# Fitting a helical minibinder to a Ruegeria methyltransferase

A protein surface that mixes exposed hydrocarbon with open backbone and charged loops poses a chemical problem. A binder must cover the greasy parts without stranding polar groups that were satisfied by water. The site considered here, on methylated-DNA--[protein]-cysteine S-methyltransferase from Ruegeria, offered such a mixture.

Target sequence: MLSLGTDAFPDRPGLRLQGLDTPLGTMIAACDDQRLHLLEFSDRRALPRQLRRLFRAFDGDIGFGRFPLTDRVERQLADFLEGRTERFDLPLALHGTDFSREVWLALMTLPAGKTISYGDLARRVGRAQSVRAVARANGANQIAIIIPCHRVIAADGALTGYGGGLWRKRWLIEHEARWQSSEGGEV

Starting minibinder, 91 residues: RKVMKLLRIQLPIFLAIQKLEKGGGNMSLEEIKKIKEEAALVKNRLIKNLRESGEFDKDSEDAKRFKELMEKLVENGMPKEPYEAFKKFVE

Folding the sequences together gives this model.
């Protein structure tokens, strides 16, 4: 009875969770058929709260499995972490206030191999006087690595904080140094 | 509320099965893949049924099958701890 494909009408949750193994530990990806909603380290303390938010957003229509998009996420993440590419091309769902989304969109303009300060990020989003709020939005990132909140550091170069732990932040910045001379150039 | 709790209990189990698939146990890769695929379907049905009915039916065929799959995996190298949390949930 329980072989693949034997159920006439198997449950098909609209949001599906999948574990992705990486050199930085296991990450949880949450995809629907159109967009990536979460990419997060499995040991992050915020993960239960992030999952509860998605649970509410999907009216409890959440479960385990994959979409074709999940395969794309896994492949591009592996390629990035193994040094084969510096970029991602994935459709994202950004859950947050208008302000948080502006911060996250600004982060996605930062090329791999480049870092900026929290103050510089605040200036980029037109909020030069709101550095603490920008830092909070940076830290509320729901799509780790792809939205590169790890590329934001203190003005003096200190890493200061990262939801996945400073060792991961350092790893990512050092990994991305391979692309420091890459312009990214024109889009 | 109970649905979110079940999901949170099942996530570590799902990850433990995935780790076992990567060579952490005594079973062949094909056996683990088949169990992983079936367990995902059964987990999703358990979540769906709890969401629709409001109550977890520990005596349902899906609940019995899930327990059977988990016990087989624990006997073959999956850590007990995630499954123990599920057993407490259904008490």
């Amino acid at each position: 009875m329980l072989s693949l494909g034997t159920d006439a009408f198997p449950d098909r949750p609209g949001l599906r969770l999948q574990g992705l193994d990486t050199p930085l530990g296991t990450m949880i990806a949450a995809c629907d058929d159109q967009r990536l909603h979460l990419l997060e380290f499995s040991d992050r303390r915020a993960l239960p709260r992030q999952l509860r938010r998605l649970f509410r957003a999907f009216d409890g229509d959440i479960g385990f499995g994959r979409f074709p998009l999940t395969d794309r996420v896994e492949r591009q993440l592996a390629d990035f972490l193994e040094g084969r590419t510096e970029r991602f091309d994935l459709p994202l769902a950004l859950h947050g206030t208008d302000f948080s989304r502006e911060v996250w969109l600004a982060l996605m303009t930062l090329p791999a191999g480049k870092t900026i300060s929290y103050g510089d990020l605040a200036r980029r989003v037109g909020r030069a006087q709101s550095v603490r709020a920008v830092a909070r939005a940076n830290g509320a990132n729901q799509i780790a690595i792809i939205i590169p909140c790890h590329r934001v550091i203190a003005a003096d170069g200190a890493l200061t904080g990262y939801g996945g732990g400073l060792w991961r932040k350092r790893w990512l910045i050092e990994h991305e140094a391979r692309w420091q001379s890459s312009e990214g150039g024109e889009v | 509320r109970k649905v979110m709790k079940l999901l949170r209990i099942q996530l570590p189990i799902f990850l433990a099965i995935q780790k076992l698939e990567k060579g952490g146990g005594n079973m062949s890769l094909e056996e683990i893949k088949k169990i992983k695929e079936e367990a995902a379907l059964v987990k999703n049905r358990l979540i769906k049924n709890l969401r629709e009915s409001g109550e977890f039916d520990k005596d349902s065929e899906d609940a019995k099958r899930f327990k059977e799959l988990m016990e087989k995996l624990v006997e073959n190298g999956m850590p007990k701890e995630p499954y123990e949390a599920f057993k407490k949930f259904v008490e």

All structures and effects on binding were computed rather than measured, with each verdict resting on how a predicted interface was judged.

At the start, binder helix 1 ran from a target helix bearing L51, R52 and F55 to strands bearing G19, D21 and I28. Binder helix 2 faced the target loops around D11 and D61, and both helices touched target F64. Each round mutated the best design so far, called the template. Below, residues belong to the binder unless marked as the target's.

## The loops and the strand edge

Round 1 made N44->M/K48->R in helix 2. N44 had hydrogen-bonded to the backbone of target F64 and rested against target D11 and P13, while K48 also touched that aspartate. Predicted binding was far weaker, and the binder could not be placed reliably. Methionine cannot reproduce an amide's hydrogen bonding, a plausible cause, although the mutations were not separated.

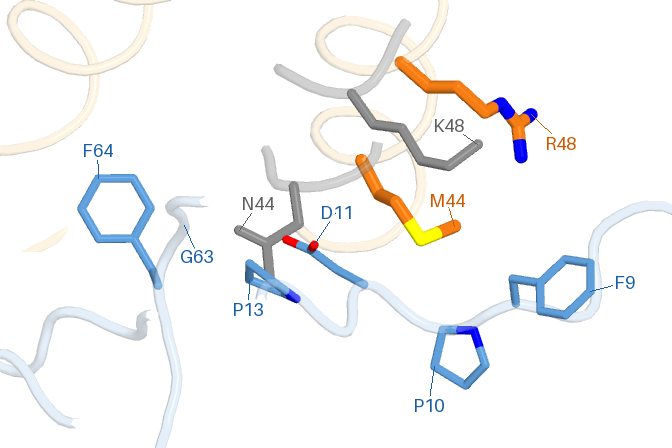
N44->M/K48->R near target D11, P13 and F64, with old side chains gray, new ones orange and target residues blue. These views use one predicted model apiece and draw its polar contacts as dashes; the text counts only contacts that most of the models share.

Round 2 tested Q18->S in helix 1. Binder Q18 had hydrogen-bonded to target Q18 and to the backbone of target G19. The variant was a much poorer predicted binder. Serine only grazed target D21 and was probably too short to reach the glutamine's partners.

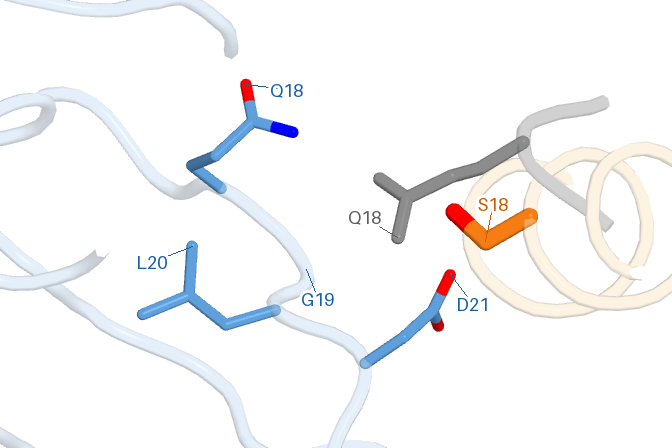
Binder Q18->S beside target Q18, G19 and D21.

Round 3 combined A40->I/I47->L. A40 had made no lasting contact, whereas I47 lay against target F64. The pair was predicted to bind better and entered the template. Both new side chains met target F64, although R51 lost its hydrogen bond to the backbone of target G60. Fuller burial of the aromatic ring may explain the gain, which cannot be assigned to either mutation alone.

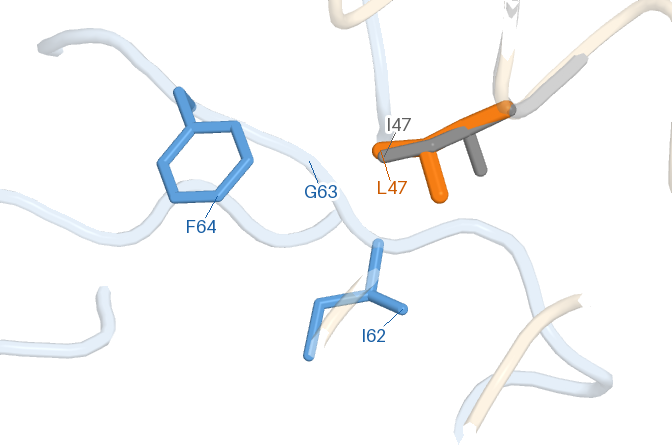
I47->L beside target I62, G63 and F64.

## The periphery

In round 4, R65->L replaced a helix 3 arginine that had no regular partner on the target. The mutation was predicted to be harmless but offered no advantage, so the template stood. Leucine likewise stayed out of the interface.

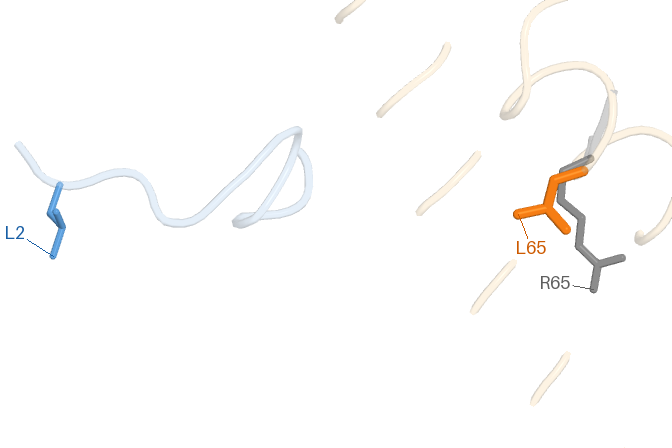
R65->L, shown with target L2.

Round 5 introduced R1->S at the amino terminus, where arginine had formed no persistent contact. Predicted binding was stronger, and S1 was kept. The serine merely brushed target F55, which hardly explains the result.

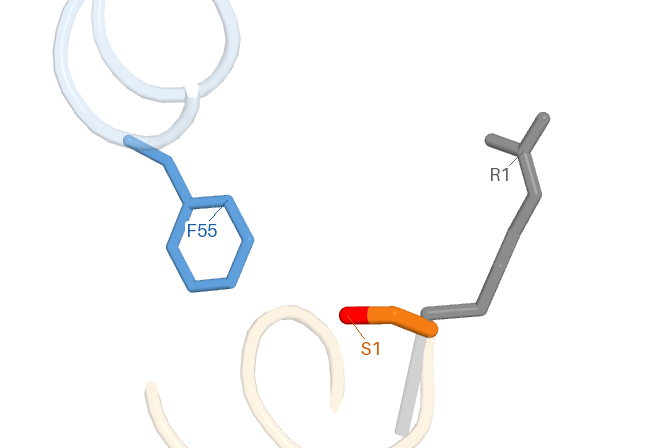
R1->S near target F55.

## Polar contacts around the aromatic ring

Round 6 paired K22->Y/N44->H. K22 had lightly touched target D21, and N44 had lain against target P13 and F64, bonding to the latter's backbone. This design was predicted to bind far worse. Y22 found no stable partner, while H44 bonded to the backbone of target D11 and leaned on target R12 and P13. I40 and K43 both lost touch with target F64. Helix 2 had apparently loosened its hold on the ring, and new hydrogen bonds from helix 1 to target Q18 and T26 did not compensate.

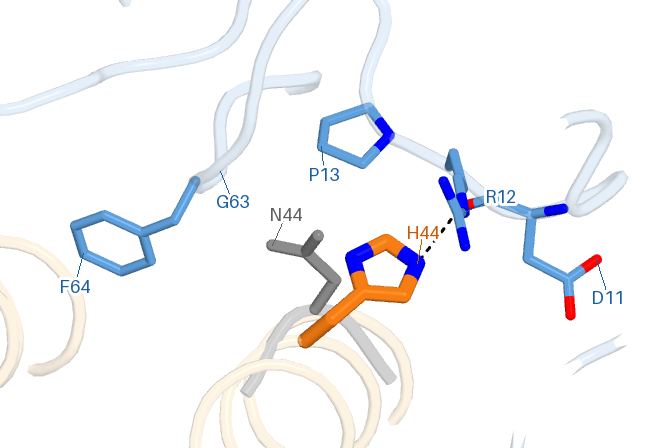
N44->H among target D11, R12, P13 and F64.

Round 7 made L41->E at a helix 2 position with no consistent target contact. Predicted binding was essentially unchanged, and the mutation was set aside. E41 just reached target R12. Elsewhere, L15 met target T26 and binder Q18 bonded to target Q18, without evident benefit.

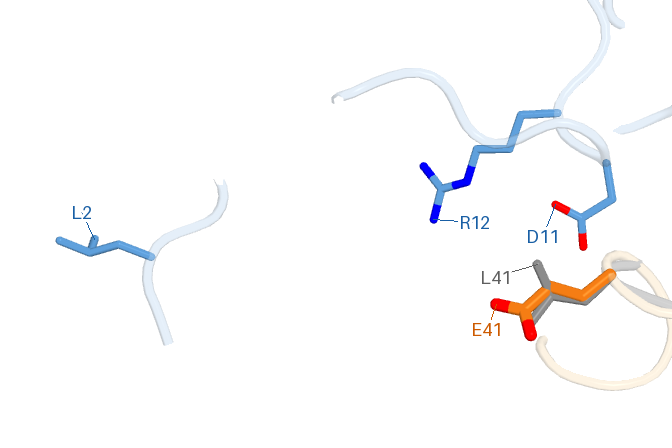
L41->E near target D11 and R12.

Round 8 tried Q18->R/F56->Y. The glutamine had bonded to the backbone of target G19, while F56, in a loop, lacked any regular contact. The combination was expected to hurt. R18 kept the backbone bond and added a salt bridge to target D21, K48 gained target P10, and Y56 remained unengaged. These contacts do not explain the decline, though ordering a long, flexible arginine may carry a cost.

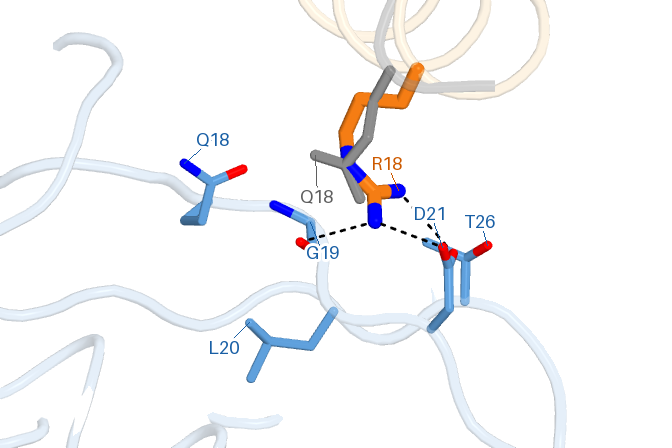
Binder Q18->R beside target G19, D21 and T26.

In round 9, L41->E/N44->I changed the uninvolved leucine and the asparagine that held the backbone of target F64. Predicted binding fell sharply, and no trustworthy arrangement of the complex emerged. Because E41 alone had been neutral, suspicion fell on isoleucine, whose branched hydrocarbon side chain cannot form a hydrogen bond.

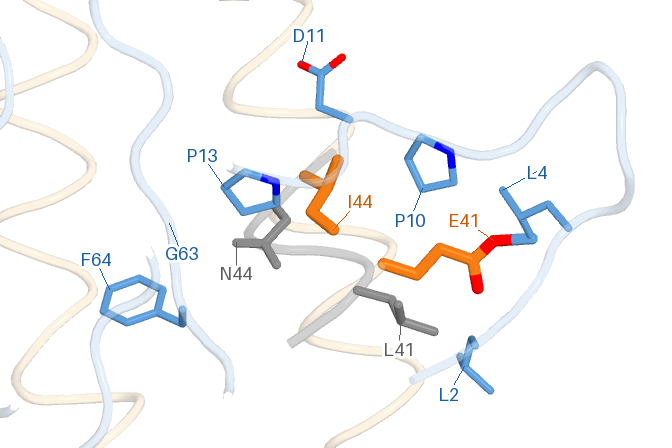
L41->E/N44->I, shown with target D11, P13 and F64.

Round 10 made L41->E/K43->A, joining the same leucine mutation to the removal of a lysine that lay against target F64. The result was a better predicted binder and became the template. E41 now formed a salt bridge with target R12, while A43 scarcely reached the ring. L7 gained target L17, L11 gained target I28, and binder Q18 bonded to target Q18, which F14 no longer touched. Since E41 alone had made no difference, trimming the lysine presumably let the helices settle, either independently or together with the new charge pair.

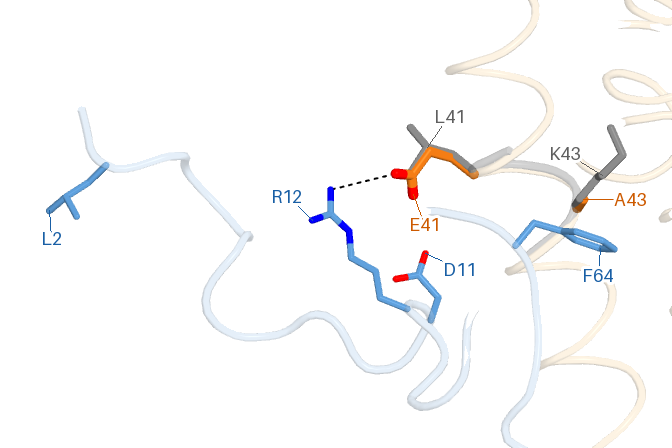
L41->E/K43->A near target R12 and F64.

Round 11 tested Q18->F/N44->I. The glutamine had hydrogen-bonded to target Q18, D21 and the G19 backbone, and the asparagine to the backbone of target F64. The pair was predicted to be very harmful. The binder adopted a different placement, with F18 against target P48, L51, R52 and F55, and I44 against target D43 and P48. Losing both amides probably removed the directional bonds that had aligned the helices.

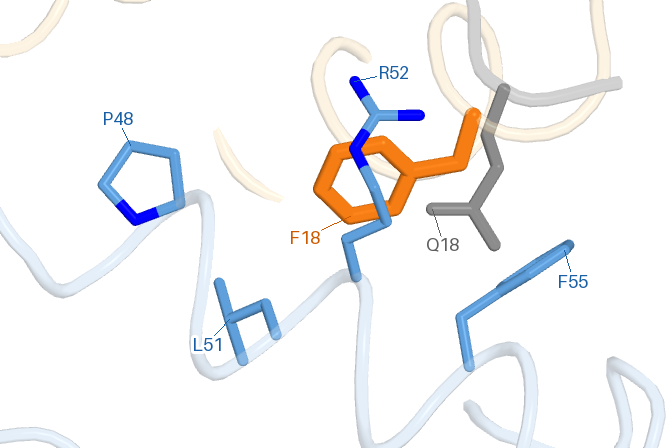
Binder Q18->F near target P48, L51, R52 and F55, with the old binder superimposed on the new placement.

## Helix 1 and its neighbors

Round 12 introduced S1->N/P79->N. S1 had skimmed target F55, and the loop residue P79 had no lasting target contact. Predicted binding stayed about level, so the template was retained. N1 rested more fully on target F55, N79 remained uninvolved, and R45 lost a salt bridge to target D11. These changes were either minor or offset each other.

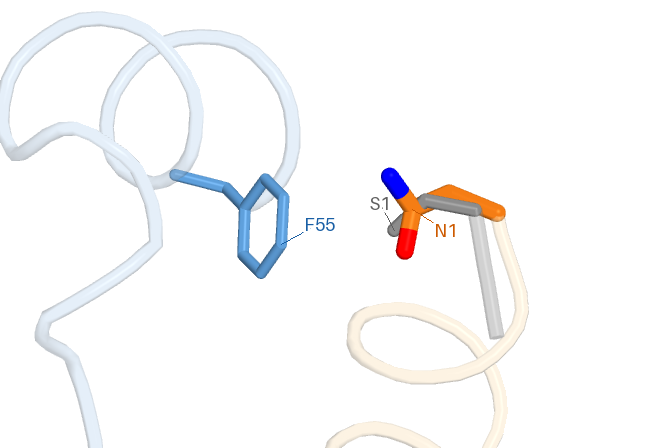
S1->N beside target F55.

In round 13, L11->I altered a leucine nestled against target L17, I28 and F64. The mutation was expected neither to help nor to hurt and was not kept. Isoleucine retained target L17 and F64 but lost target I28, and R45 again parted from target D11. A similar volume of hydrocarbon seemed sufficient.

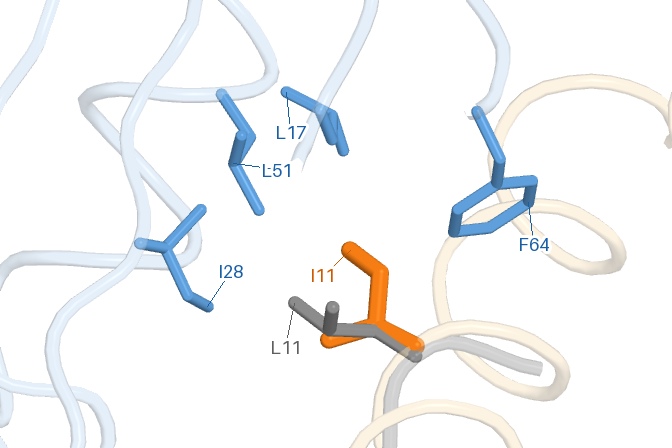
L11->I among target L17, I28 and F64.

Round 14 combined F14->I/R51->N. F14 had touched target F64, while R51 had bonded to the backbone of target G60 and paired with target D61. The variant was predicted to bind about as well as the template, which stayed in place. I14 still met the ring, and N51 bonded to the backbone of target D59. L15 and A43 gained packing against target T26 and F64, respectively, while binder Q18 lost its bond to target D21. The added contacts may have balanced the missing ones.

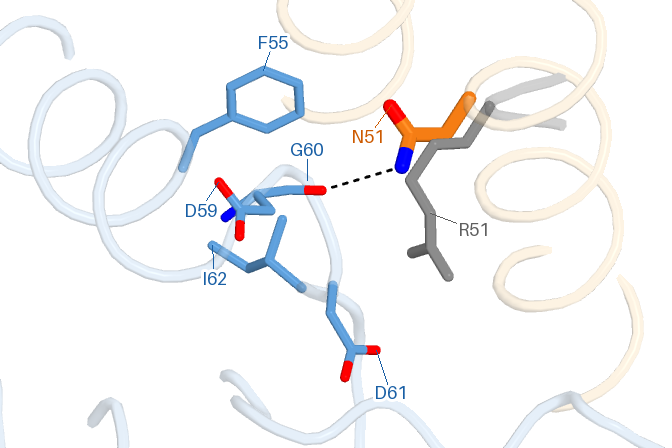
R51->N beside target D59, G60 and D61.

Round 15 made M4->W where methionine had lain across target L51, R52 and F55. Predicted binding hardly moved, and methionine stayed. Tryptophan covered the same residues, but L7 lost target L17, and R8 left both target P48 and the like charge of target R52. The larger side chain apparently fitted by trading some packing for less repulsion.

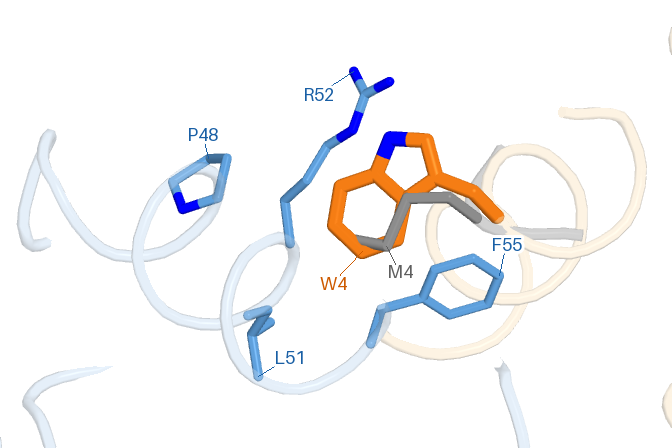
M4->W against target L51, R52 and F55.

Round 16 tried L11->I/F14->L. Both original residues had contacted target F64, with L11 also reaching target L17 and I28. The pair was predicted to be harmless, though no improvement, and was not adopted. Both replacements still met the ring. L15 and A43 gained packing, while I11 lost target I28, L7 lost target L17 and R45 lost its salt bridge. Position 14 again appeared to manage without an aromatic side chain.

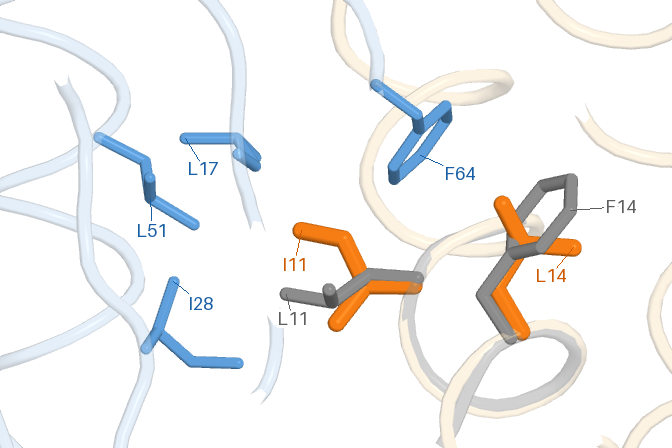
L11->I/F14->L near target L17, I28 and F64.

In round 17, Q18->S/N44->K replaced the amides that bonded to the backbones of target G19 and F64. Predicted binding was much weaker, with no dependable placement of the binder. Serine had already been damaging alone on an earlier template, so lysine's share was uncertain, although its length and charge seemed ill suited to the asparagine's role.

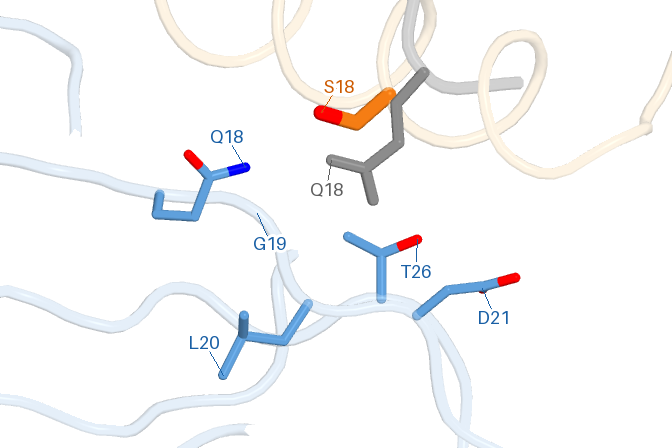
Binder Q18->S, shown with target Q18, G19, D21 and T26.

Round 18 tested Q10->S, shortening a glutamine that lay against target F64. The variant was a comparable predicted binder and did not displace the template. Serine still touched the ring, and R45 lost its salt bridge to target D11. This position apparently had little need for an amide.

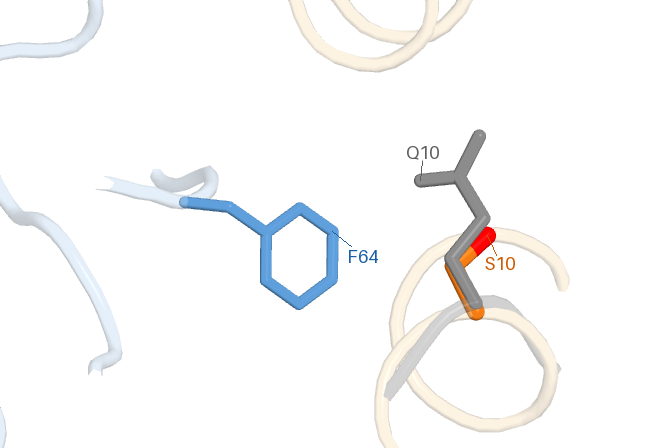
Q10->S beside target F64.

## The interface as a whole

The best design was the template from round 10, carrying R1->S/A40->I/L41->E/K43->A/I47->L. It was predicted to bind far better than the start.

Final sequence: SKVMKLLRIQLPIFLAIQKLEKGGGNMSLEEIKKIKEEAIEVANRLLKNLRESGEFDKDSEDAKRFKELMEKLVENGMPKEPYEAFKKFVE

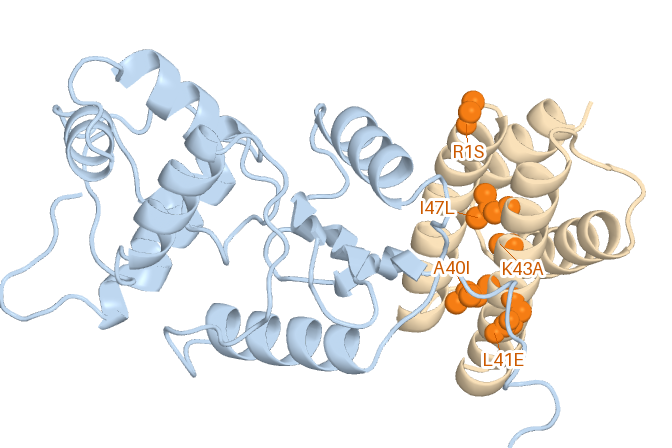
The final complex, with the target pale blue, the binder pale orange and side chains that differ from the start as orange spheres.

The predictions favored a hydrophobic cradle for target F64, built from L7, L11, F14, I40 and L47, with V3 and M4 covering the target helix around F55. The positions varied within this surface were forgiving: isoleucine served at 11, isoleucine or leucine at 14, and tryptophan at 4.

They also favored amides able to reach the target's backbone, namely glutamine at 18 for target G19 and asparagine at 44 for target F64. The case for Q18 included a single mutation. N44 was only changed alongside other residues, but every design lacking it had far weaker predicted binding.

At the margins, the predictions preferred serine to arginine at position 1, and alanine at 43 together with a glutamate at 41 facing target R12. The salt bridges from R45 and R51 appeared dispensable. The changes to avoid were those that shortened, enlarged or removed the polar groups at 18 and 44, because neither extra hydrocarbon nor a new charge pair was predicted to make up for those amides.